The surface this nanobody covers on the FeoA-like domain of a Helicobacter ferrous iron transporter runs from a helix, over an adjoining loop, and onto a set of strands and the tail of the chain. It mixes exposed hydrophobic side chains with acidic patches.

Target: MTLINAVHGKYYKIDKIDTKNQELINRFMSLGVYEGTVVTPAFETSLKQTYSVYIDGMQVALRRSEAKIIYIEEVVGEAVDNA

Starting nanobody: QVQLQESGGGLVQAGGSLRLSCVASGRGASTDNMVWFRQAPGKERKFVAAIFRRGTYFAESVKGRFTISRDNAKNTVHLQMNSLKPEDTAVYYCHSMVVREYRGYWGKGTQVTVSS

Here is the predicted structure of the unmutated complex.
Amino acid sequence: MTLINAVHGKYYKIDKIDTKNQELINRFMSLGVYEGTVVTPAFETSLKQTYSVYIDGMQVALRRSEAKIIYIEEVVGEAVDNA
Amino acid sequence: QVQLQESGGGLVQAGGSLRLSCVASGRGASTDNMVWFRQAPGKERKFVAAIFRRGTYFAESVKGRFTISRDNAKNTVHLQMNSLKPEDTAVYYCHSMVVREYRGYWGKGTQVTVSS
Repeated sequence: MTLINAVHGKYYKIDKIDTKNQELINRFMSLGVYEGTVVTPAFETSLKQTYSVYIDGMQVALRRSEAKIIYIEEVVGEAVDNA
Repeated sequence: QVQLQESGGGLVQAGGSLRLSCVASGRGASTDNMVWFRQAPGKERKFVAAIFRRGTYFAESVKGRFTISRDNAKNTVHLQMNSLKPEDTAVYYCHSMVVREYRGYWGKGTQVTVSS
């Protein structure tokens, strides 16, 4: 699933970002939007115009086109993976 | 609490090489994801290279010159920097997001200076 499907009140880990656009990759990395980042929707996504998420306590606003290429997995409970 | 510590910085002539290390320690530390950034004086912090479970990524300006590797036994990531240019001069930071704590950690940085 991608970030556009994220449910407010849940936490997600970014699994991958599906783009080869180097400028977009650089921008995402600088915003902390990268594989392994934990995000949570700042608002209910039913309006679907802008996707705002919290990353490390800071609000980040994304366009729908950006949110569509950010693949996520739901974080369930406490998980620490050292494998 | 996780701690990240960079090392391996220094002064080098253009065309030279340096190998940076980022050691992750503390409860919940891992090298599953590690991102290197750099910041020149008066400039914004910029992405350099990343290593994730799925692969590695490089900023266009360092592709072909830098490589990145992980040593899981030592919770360490290495950034090998070859063919260094004066434009690579910056403080280099490592950053990792810790899922369990829902937050990221920054290292304190290591200075790299490339003279012409």

Residues are numbered sequentially along each chain, not by an antibody scheme. The nanobody's framework and CDR2 meet the target helix around Met29, residues from all three CDRs surround target Tyr34, and CDR3 reaches across to target Val38. All structures and shifts in binding here come from computation, not experiment. Each variant is compared with its parent, the best design up to that point.

## Positions 54 and 95

Changing arginine 54 to histidine and histidine 95 to valine gives a variant that ranks lower than the parent. In CDR2, Arg54 forms a salt bridge with target Asp15 and a hydrogen bond to its backbone, while His95 in CDR3 stacks against and hydrogen-bonds to target Tyr34. The variant cannot be placed reliably. Histidine is short and mostly neutral, and valine's side chain cannot hydrogen-bond, so either change could be responsible.

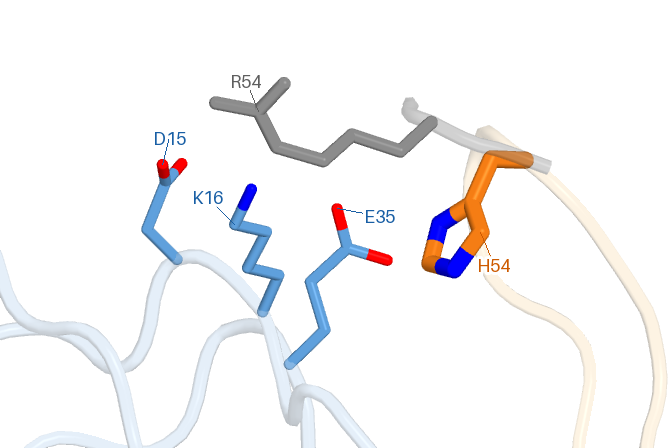
Arginine 54 to histidine near target Asp15, Lys16 and Glu35, with the old side chain gray, the new one orange and target residues blue. Dashes in these pictures mark polar contacts in a single prediction; only those that persist from model to model count as bonds in the text.

## Positions 53 and 102

With arginine 53 to leucine and tyrosine 102 to phenylalanine, computed binding goes down. Arg53 in CDR2 only grazes target Glu35, whereas Tyr102 in CDR3 lies on target Tyr11, Val38 and Val75. The pair removes a positive charge near an acid and a hydroxyl from the ring, but with no dependable model of the complex, I cannot say which matters.

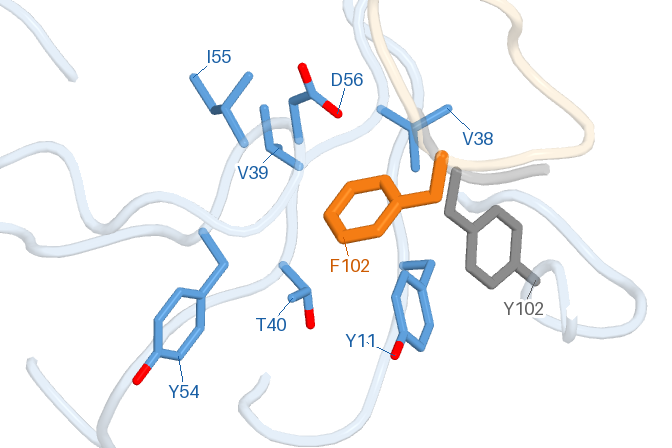
Tyrosine 102 to phenylalanine, with target residues including Tyr11, Val38 and Asp56.

## Position 103

Arginine 103 to tyrosine underperforms badly in silico. This CDR3 arginine makes only marginal contact with target Asp56, and the variant's placement is uncertain. The contacts do not explain so large a drop, though longer-range attraction to the aspartate or an effect on loop shape might.

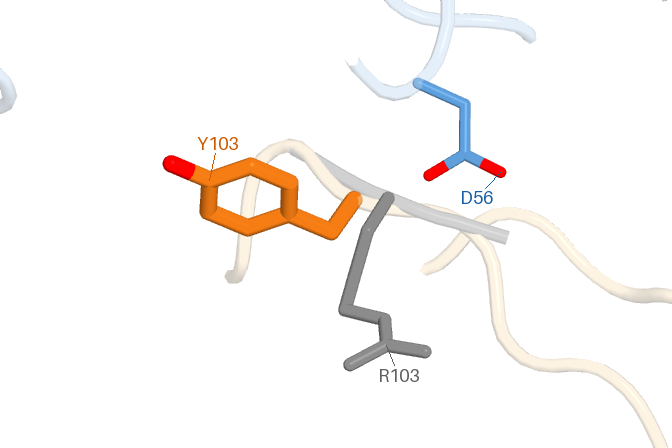
Arginine 103 to tyrosine beside target Asp56.

## Positions 52 and 54

The variant combining phenylalanine 52 to arginine with arginine 54 to threonine ranks worse. Phe52 in CDR2 nestles among target Met29, Tyr34 and Glu35, and Arg54 supplies the bridge to target Asp15. No convincing binding mode emerges. Putting a charge in a largely hydrophobic spot and removing one beside an acid could each be costly.

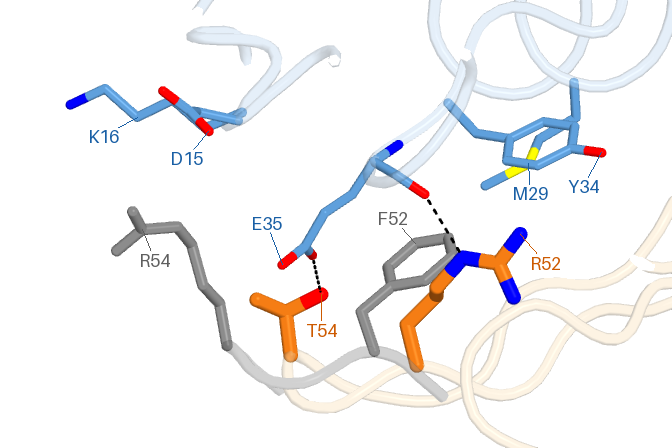
Phenylalanine 52 to arginine and arginine 54 to threonine, with target Asp15, Met29, Tyr34 and Glu35.

## Position 97

Methionine 97 to asparagine leaves computed binding essentially unchanged. The CDR3 methionine rests on target Tyr34 and Thr37; asparagine leaves the tyrosine, touches Gly36 and hydrogen-bonds to Thr37. Elsewhere, nanobody Tyr57 picks up target Ile25, while Phe37 loses target Met29 and His95 no longer stacks on target Tyr34. Gains and losses apparently cancel, and the parent stays.

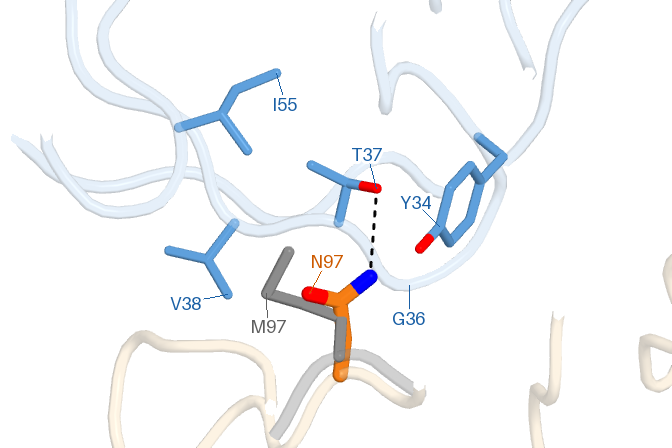
Methionine 97 to asparagine, with target Tyr34, Gly36 and Thr37.

## Position 95

On its own, histidine 95 to phenylalanine is computed to be strongly unfavorable. Histidine offers target Tyr34 both a ring and a hydrogen-bonding nitrogen, and phenylalanine offers only a somewhat larger ring. The variant has no trustworthy placement, but the result suggests that aromatic character is not enough here.

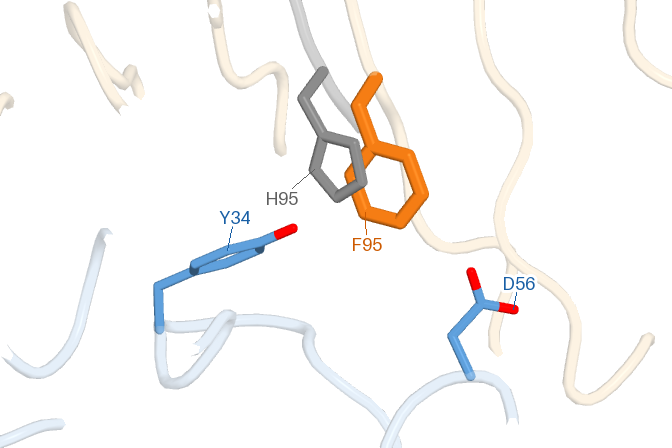
Histidine 95 to phenylalanine, with target Tyr34 and Asp56.

## Position 99

Valine 99 to phenylalanine outperforms the parent in silico. The CDR3 valine touches target Lys13 and Val38, and the ring keeps both while extending to Val75. Across the interface, nanobody Phe37, Ala50 and Tyr57 gain contacts with target Ser30, Met29 and Ile25, respectively. The larger side chain probably covers nonpolar surface that valine leaves exposed. This variant becomes the parent.

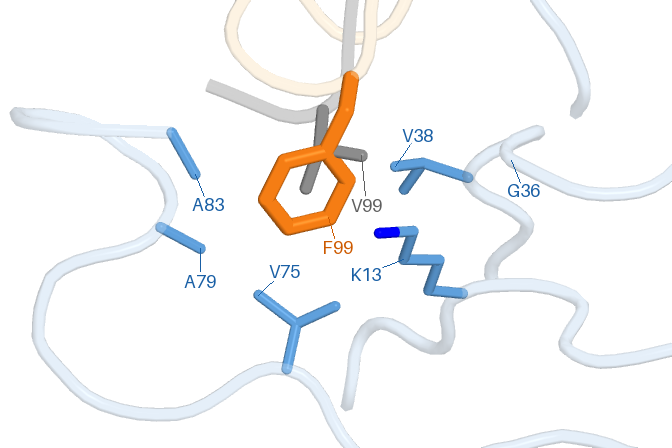
Valine 99 to phenylalanine, with target Lys13, Val38 and Val75.

## Position 50

Computed binding goes down sharply for alanine 50 to tyrosine. The methyl group of this CDR2 residue sits directly against target Met29, which nanobody Phe47 and Phe52 also flank. The variant cannot be positioned with confidence; most likely there is no room for another ring.

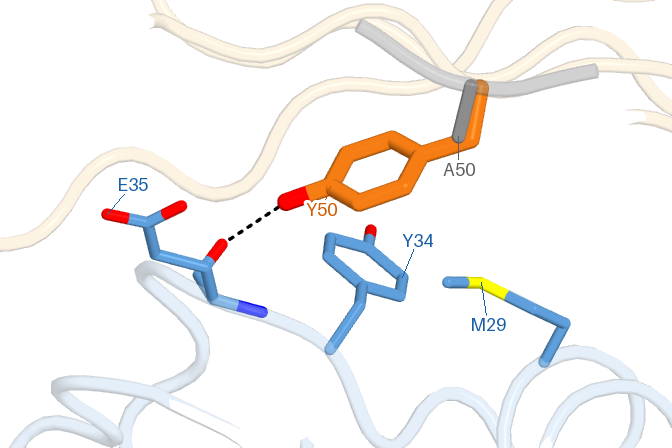
Alanine 50 to tyrosine, with target Met29, Tyr34 and Glu35.

## Position 102

Tyrosine 102 to glutamate ranks far lower. In this parent the ring covers target Tyr11 and Val38, and the variant yields no reliable complex. I infer that a carboxylate is a poor substitute on this nonpolar patch, where it would lose water without finding a compensating charge.

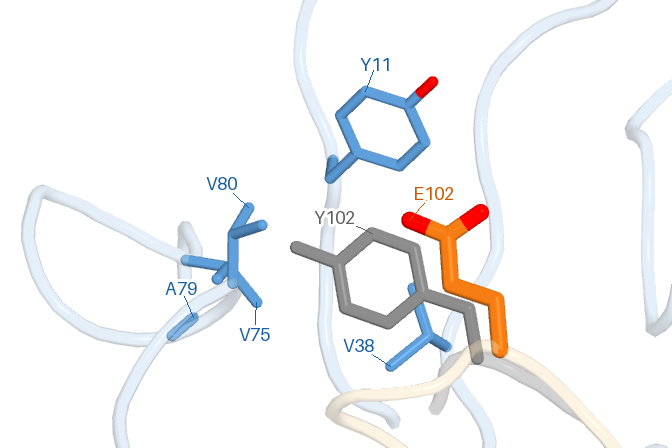
Tyrosine 102 to glutamate, laid onto the parent's pose, with target Tyr11, Val38 and Val75.

## Position 96

Serine 96 to arginine is computed to be highly unfavorable. Both side chains at this CDR3 position make only glancing contact with target Tyr34. The losses appear in CDR1, where Asn33 leaves target Tyr34 and Val35 leaves target Met29. The bulky arginine may therefore act indirectly, by disturbing how the loops sit together.

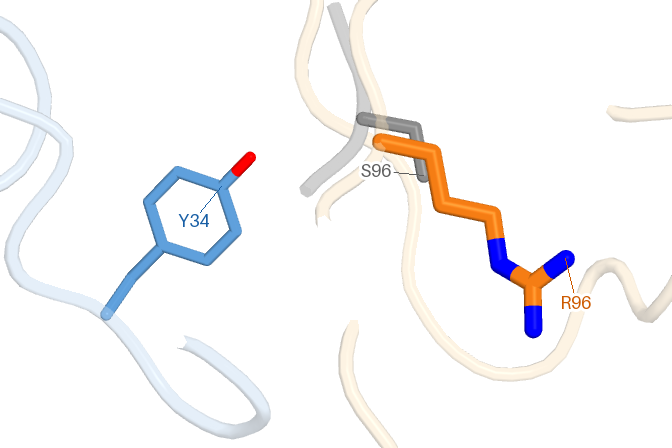
Serine 96 to arginine near target Tyr34.

## Positions 53 and 102 revisited

Paired with tyrosine 102 to phenylalanine, arginine 53 to histidine underperforms in silico. Locally little moves: residue 53 keeps a backbone hydrogen bond to target Glu35, and the ring at 102 stays on target Tyr11 and Val38. Along the target helix, nanobody Phe47 gains Ile25 and Glu60 gains a backbone hydrogen bond with Gln22, but Ala50 loses Met29 and Tyr57 loses both Ile25 and Met29. That rearrangement may be the cost, though it cannot be assigned to either change.

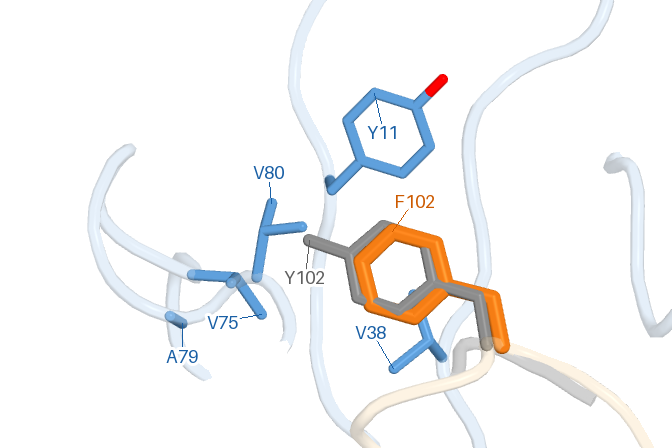
Tyrosine 102 to phenylalanine, with target Tyr11, Val38, Val75 and Val80.

## Positions 57 and 99

Tyrosine 57 to arginine together with phenylalanine 99 to tryptophan ranks higher. In CDR2, the arginine gives up target Met29, keeps Ile25 and hydrogen-bonds to the backbone of Ile17 and Thr19. Trp99 holds target Lys13 and Val75 and trades Val38 for Ala79 in the tail. Nanobody Phe47, Ala50 and Arg54 lose contact with target Asn26, Met29 and Glu35, respectively. Either the new hydrogen bonds or the broader ring could outweigh these losses, and both changes pass into the new parent.

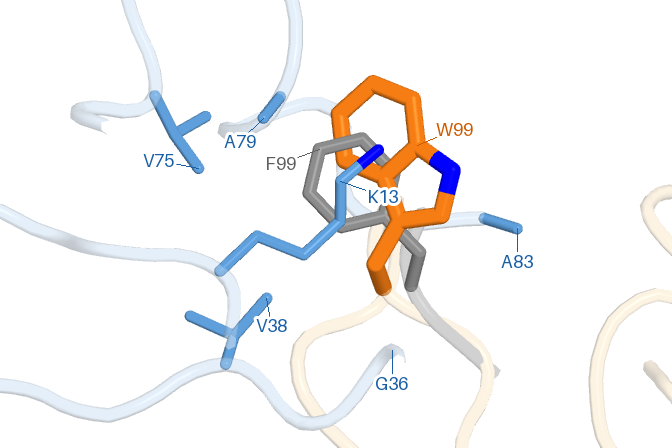
Phenylalanine 99 to tryptophan, with target Lys13, Val38, Val75 and Ala79.

## Positions 52 and 104

When phenylalanine 52 to histidine is combined with glycine 104 to tyrosine, computed binding goes down steeply. Phe52 lies against target Met29, Tyr34 and Glu35, and Gly104 in CDR3 hydrogen-bonds through its backbone to target Asp56. The variant's position is unresolved. A more polar ring at 52 or crowding at 104 would each be a plausible cause.

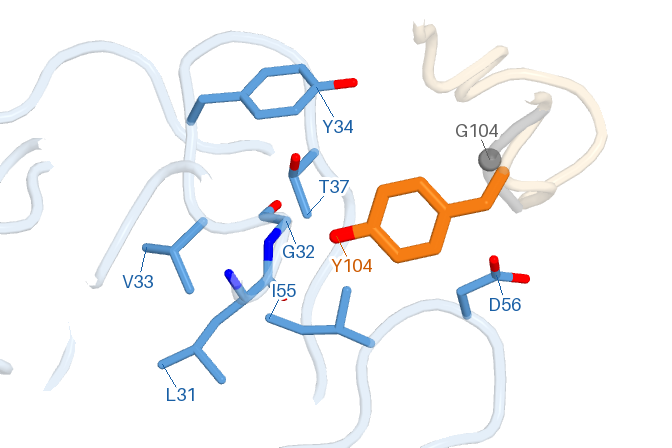
Glycine 104 to tyrosine, laid onto the parent's pose, with target Tyr34, Ile55 and Asp56.

## Positions 58 and 102

A variant carrying phenylalanine 58 to glutamine and tyrosine 102 to tryptophan ranks much worse. Residue 58 in CDR2 goes from a slight touch on target Gln22 to a backbone hydrogen bond. Trp102 keeps target Tyr11 and Val38 but drops Ala79 and Val80, which the tyrosine reaches in this parent. Nanobody Arg57 also loses its bond to target Thr19, and Met97 loses target Gly32 and its backbone bond to Tyr34. Tryptophan may fit poorly beside Trp99, but the glutamine could contribute too.

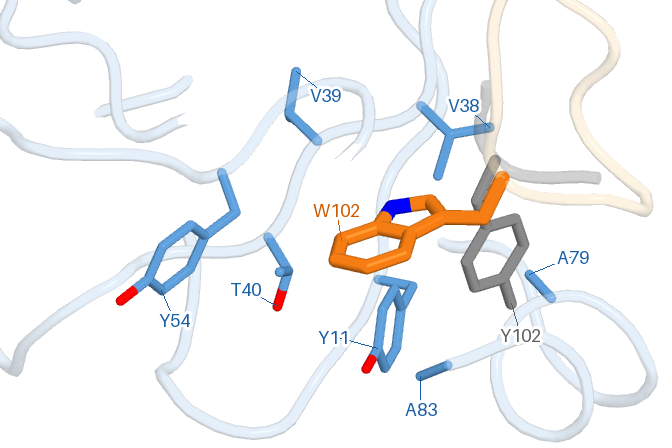
Tyrosine 102 to tryptophan, with target Tyr11, Val38 and Ala79.

## Positions 95 and 100

Histidine 95 to asparagine plus arginine 100 to proline is computed to be very unfavorable. Asparagine preserves the hydrogen bond to target Tyr34 but not the ring contact. At the CDR3 tip, Arg100 skims target Ala79 and Asp81, and proline skims Glu78. Nanobody Trp99 shifts off target Lys13 toward Val38 and Glu78, and Met97 loses target Gly32. Position 95 may need ring and hydrogen bond together, although proline could equally be distorting the loop.

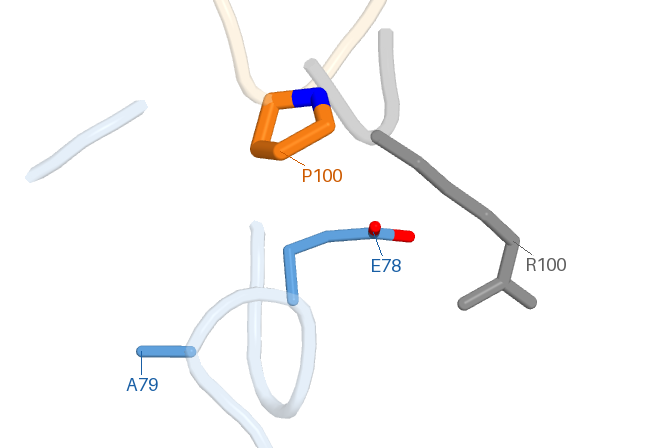
Arginine 100 to proline near target Glu78 and Ala79.

## Positions 35 and 103

The combination of valine 35 to aspartate and arginine 103 to leucine underperforms by a wide margin in silico. Val35 in CDR1 supports target Tyr34, and Arg103 sits at the fringe of target Asp56. No credible complex is obtained. Burying an acid beside the tyrosine is probably costly, but replacing Arg103 has already hurt on its own.

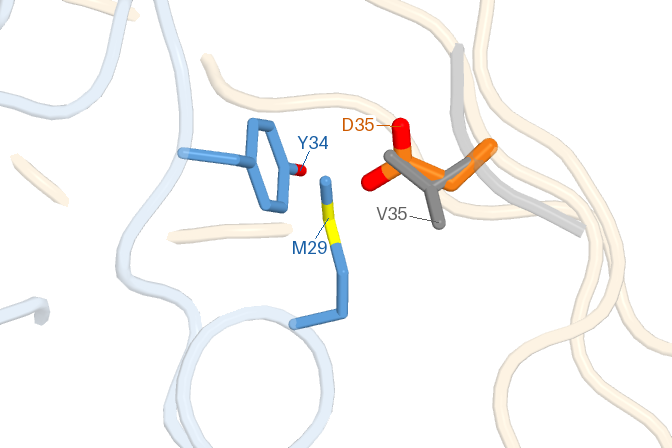
Valine 35 to aspartate, laid onto the parent's pose, with target Met29 and Tyr34.

## Positions 57 and 102

Computed binding goes up with arginine 57 to tyrosine and tyrosine 102 to phenylalanine. The restored Tyr57 forgoes the backbone hydrogen bonds and again covers target Ile25 and Met29, while nanobody Ala50 regains target Met29 and Arg54 regains target Glu35. Phe102 keeps target Tyr11, Val38 and Val80, and exchanges Ala79 for Val75 and Ala83. Fuller hydrophobic coverage may explain the gain, though neither change is isolated. Phe102's earlier setbacks may thus reflect the accompanying loss of Arg53, or the absence of Trp99. This variant is the new parent.

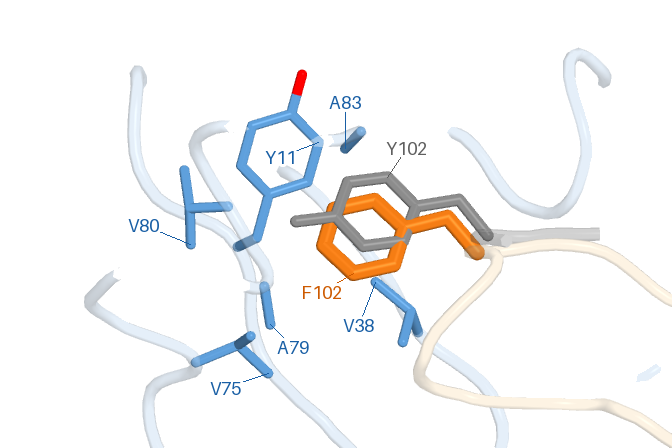
Tyrosine 102 to phenylalanine, with target Tyr11, Val38, Val75, Val80 and Ala83.

## Positions 53 and 104

Arginine 53 to histidine with glycine 104 to isoleucine ranks far below the parent. His53 makes a backbone hydrogen bond to target Glu35, which the arginine only brushes here, and nanobody Arg54 gains a salt bridge to the same glutamate. Ile104, however, presses against target Asp56 without glycine's backbone hydrogen bond, and nanobody Met97 loses target Gly32. A branched hydrophobe probably suits that aspartate poorly, but losing Arg53 may also count.

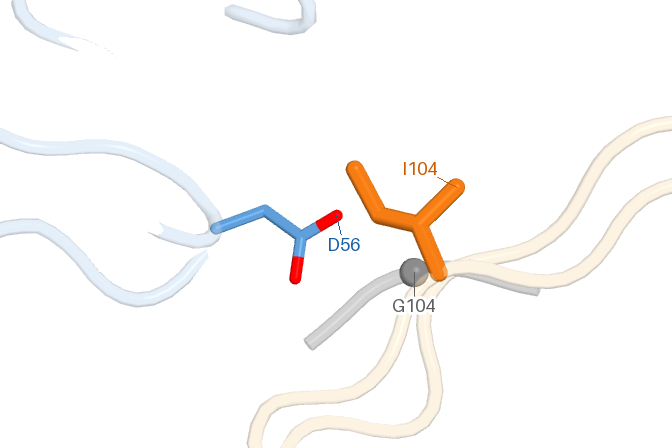
Glycine 104 to isoleucine beside target Asp56.

## What this target wants

The best design is the variant with Tyr57 restored. It differs from the start only by valine 99 to tryptophan and tyrosine 102 to phenylalanine, yet ranks far higher, with a moderately confident predicted interface.

Final nanobody: QVQLQESGGGLVQAGGSLRLSCVASGRGASTDNMVWFRQAPGKERKFVAAIFRRGTYFAESVKGRFTISRDNAKNTVHLQMNSLKPEDTAVYYCHSMVWREFRGYWGKGTQVTVSS

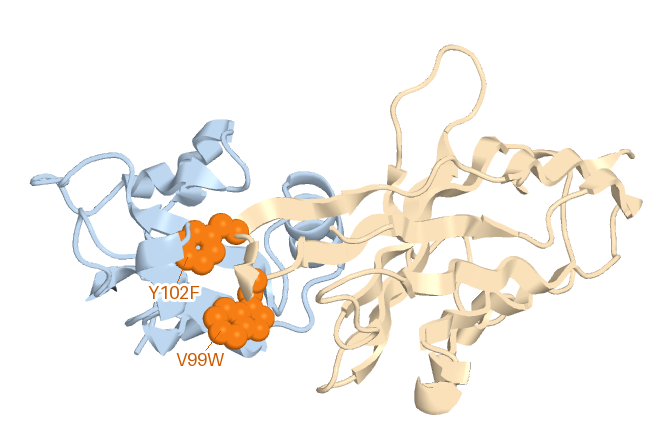
The final complex, with the target pale blue, the nanobody pale orange and the side chains that differ from the start as orange spheres.

The predictions favor a close hydrophobic fit around target Met29 and Tyr34, built from nanobody Val35, Phe37, Phe47, Phe52 and Tyr57, with a small residue at 50. Histidine is preferred at 95, apparently because it both stacks on and hydrogen-bonds to target Tyr34, while 97 accepts methionine or asparagine. The clearest room for gain is at 99, where a large aromatic reaches from target Lys13 toward the tail. Beside it, 102 does best with a single uncharged ring over target Tyr11 and Val38.

At the polar edges, the models favor keeping nanobody Arg54 for target Asp15 and Gly104 for target Asp56, along with Arg53 and Arg103 despite their slight contacts. Of these, only Arg103 is tested alone. The predictions argue against bulk at 50 or 96, an acid at 102 and, less certainly, charge at 35 or 52.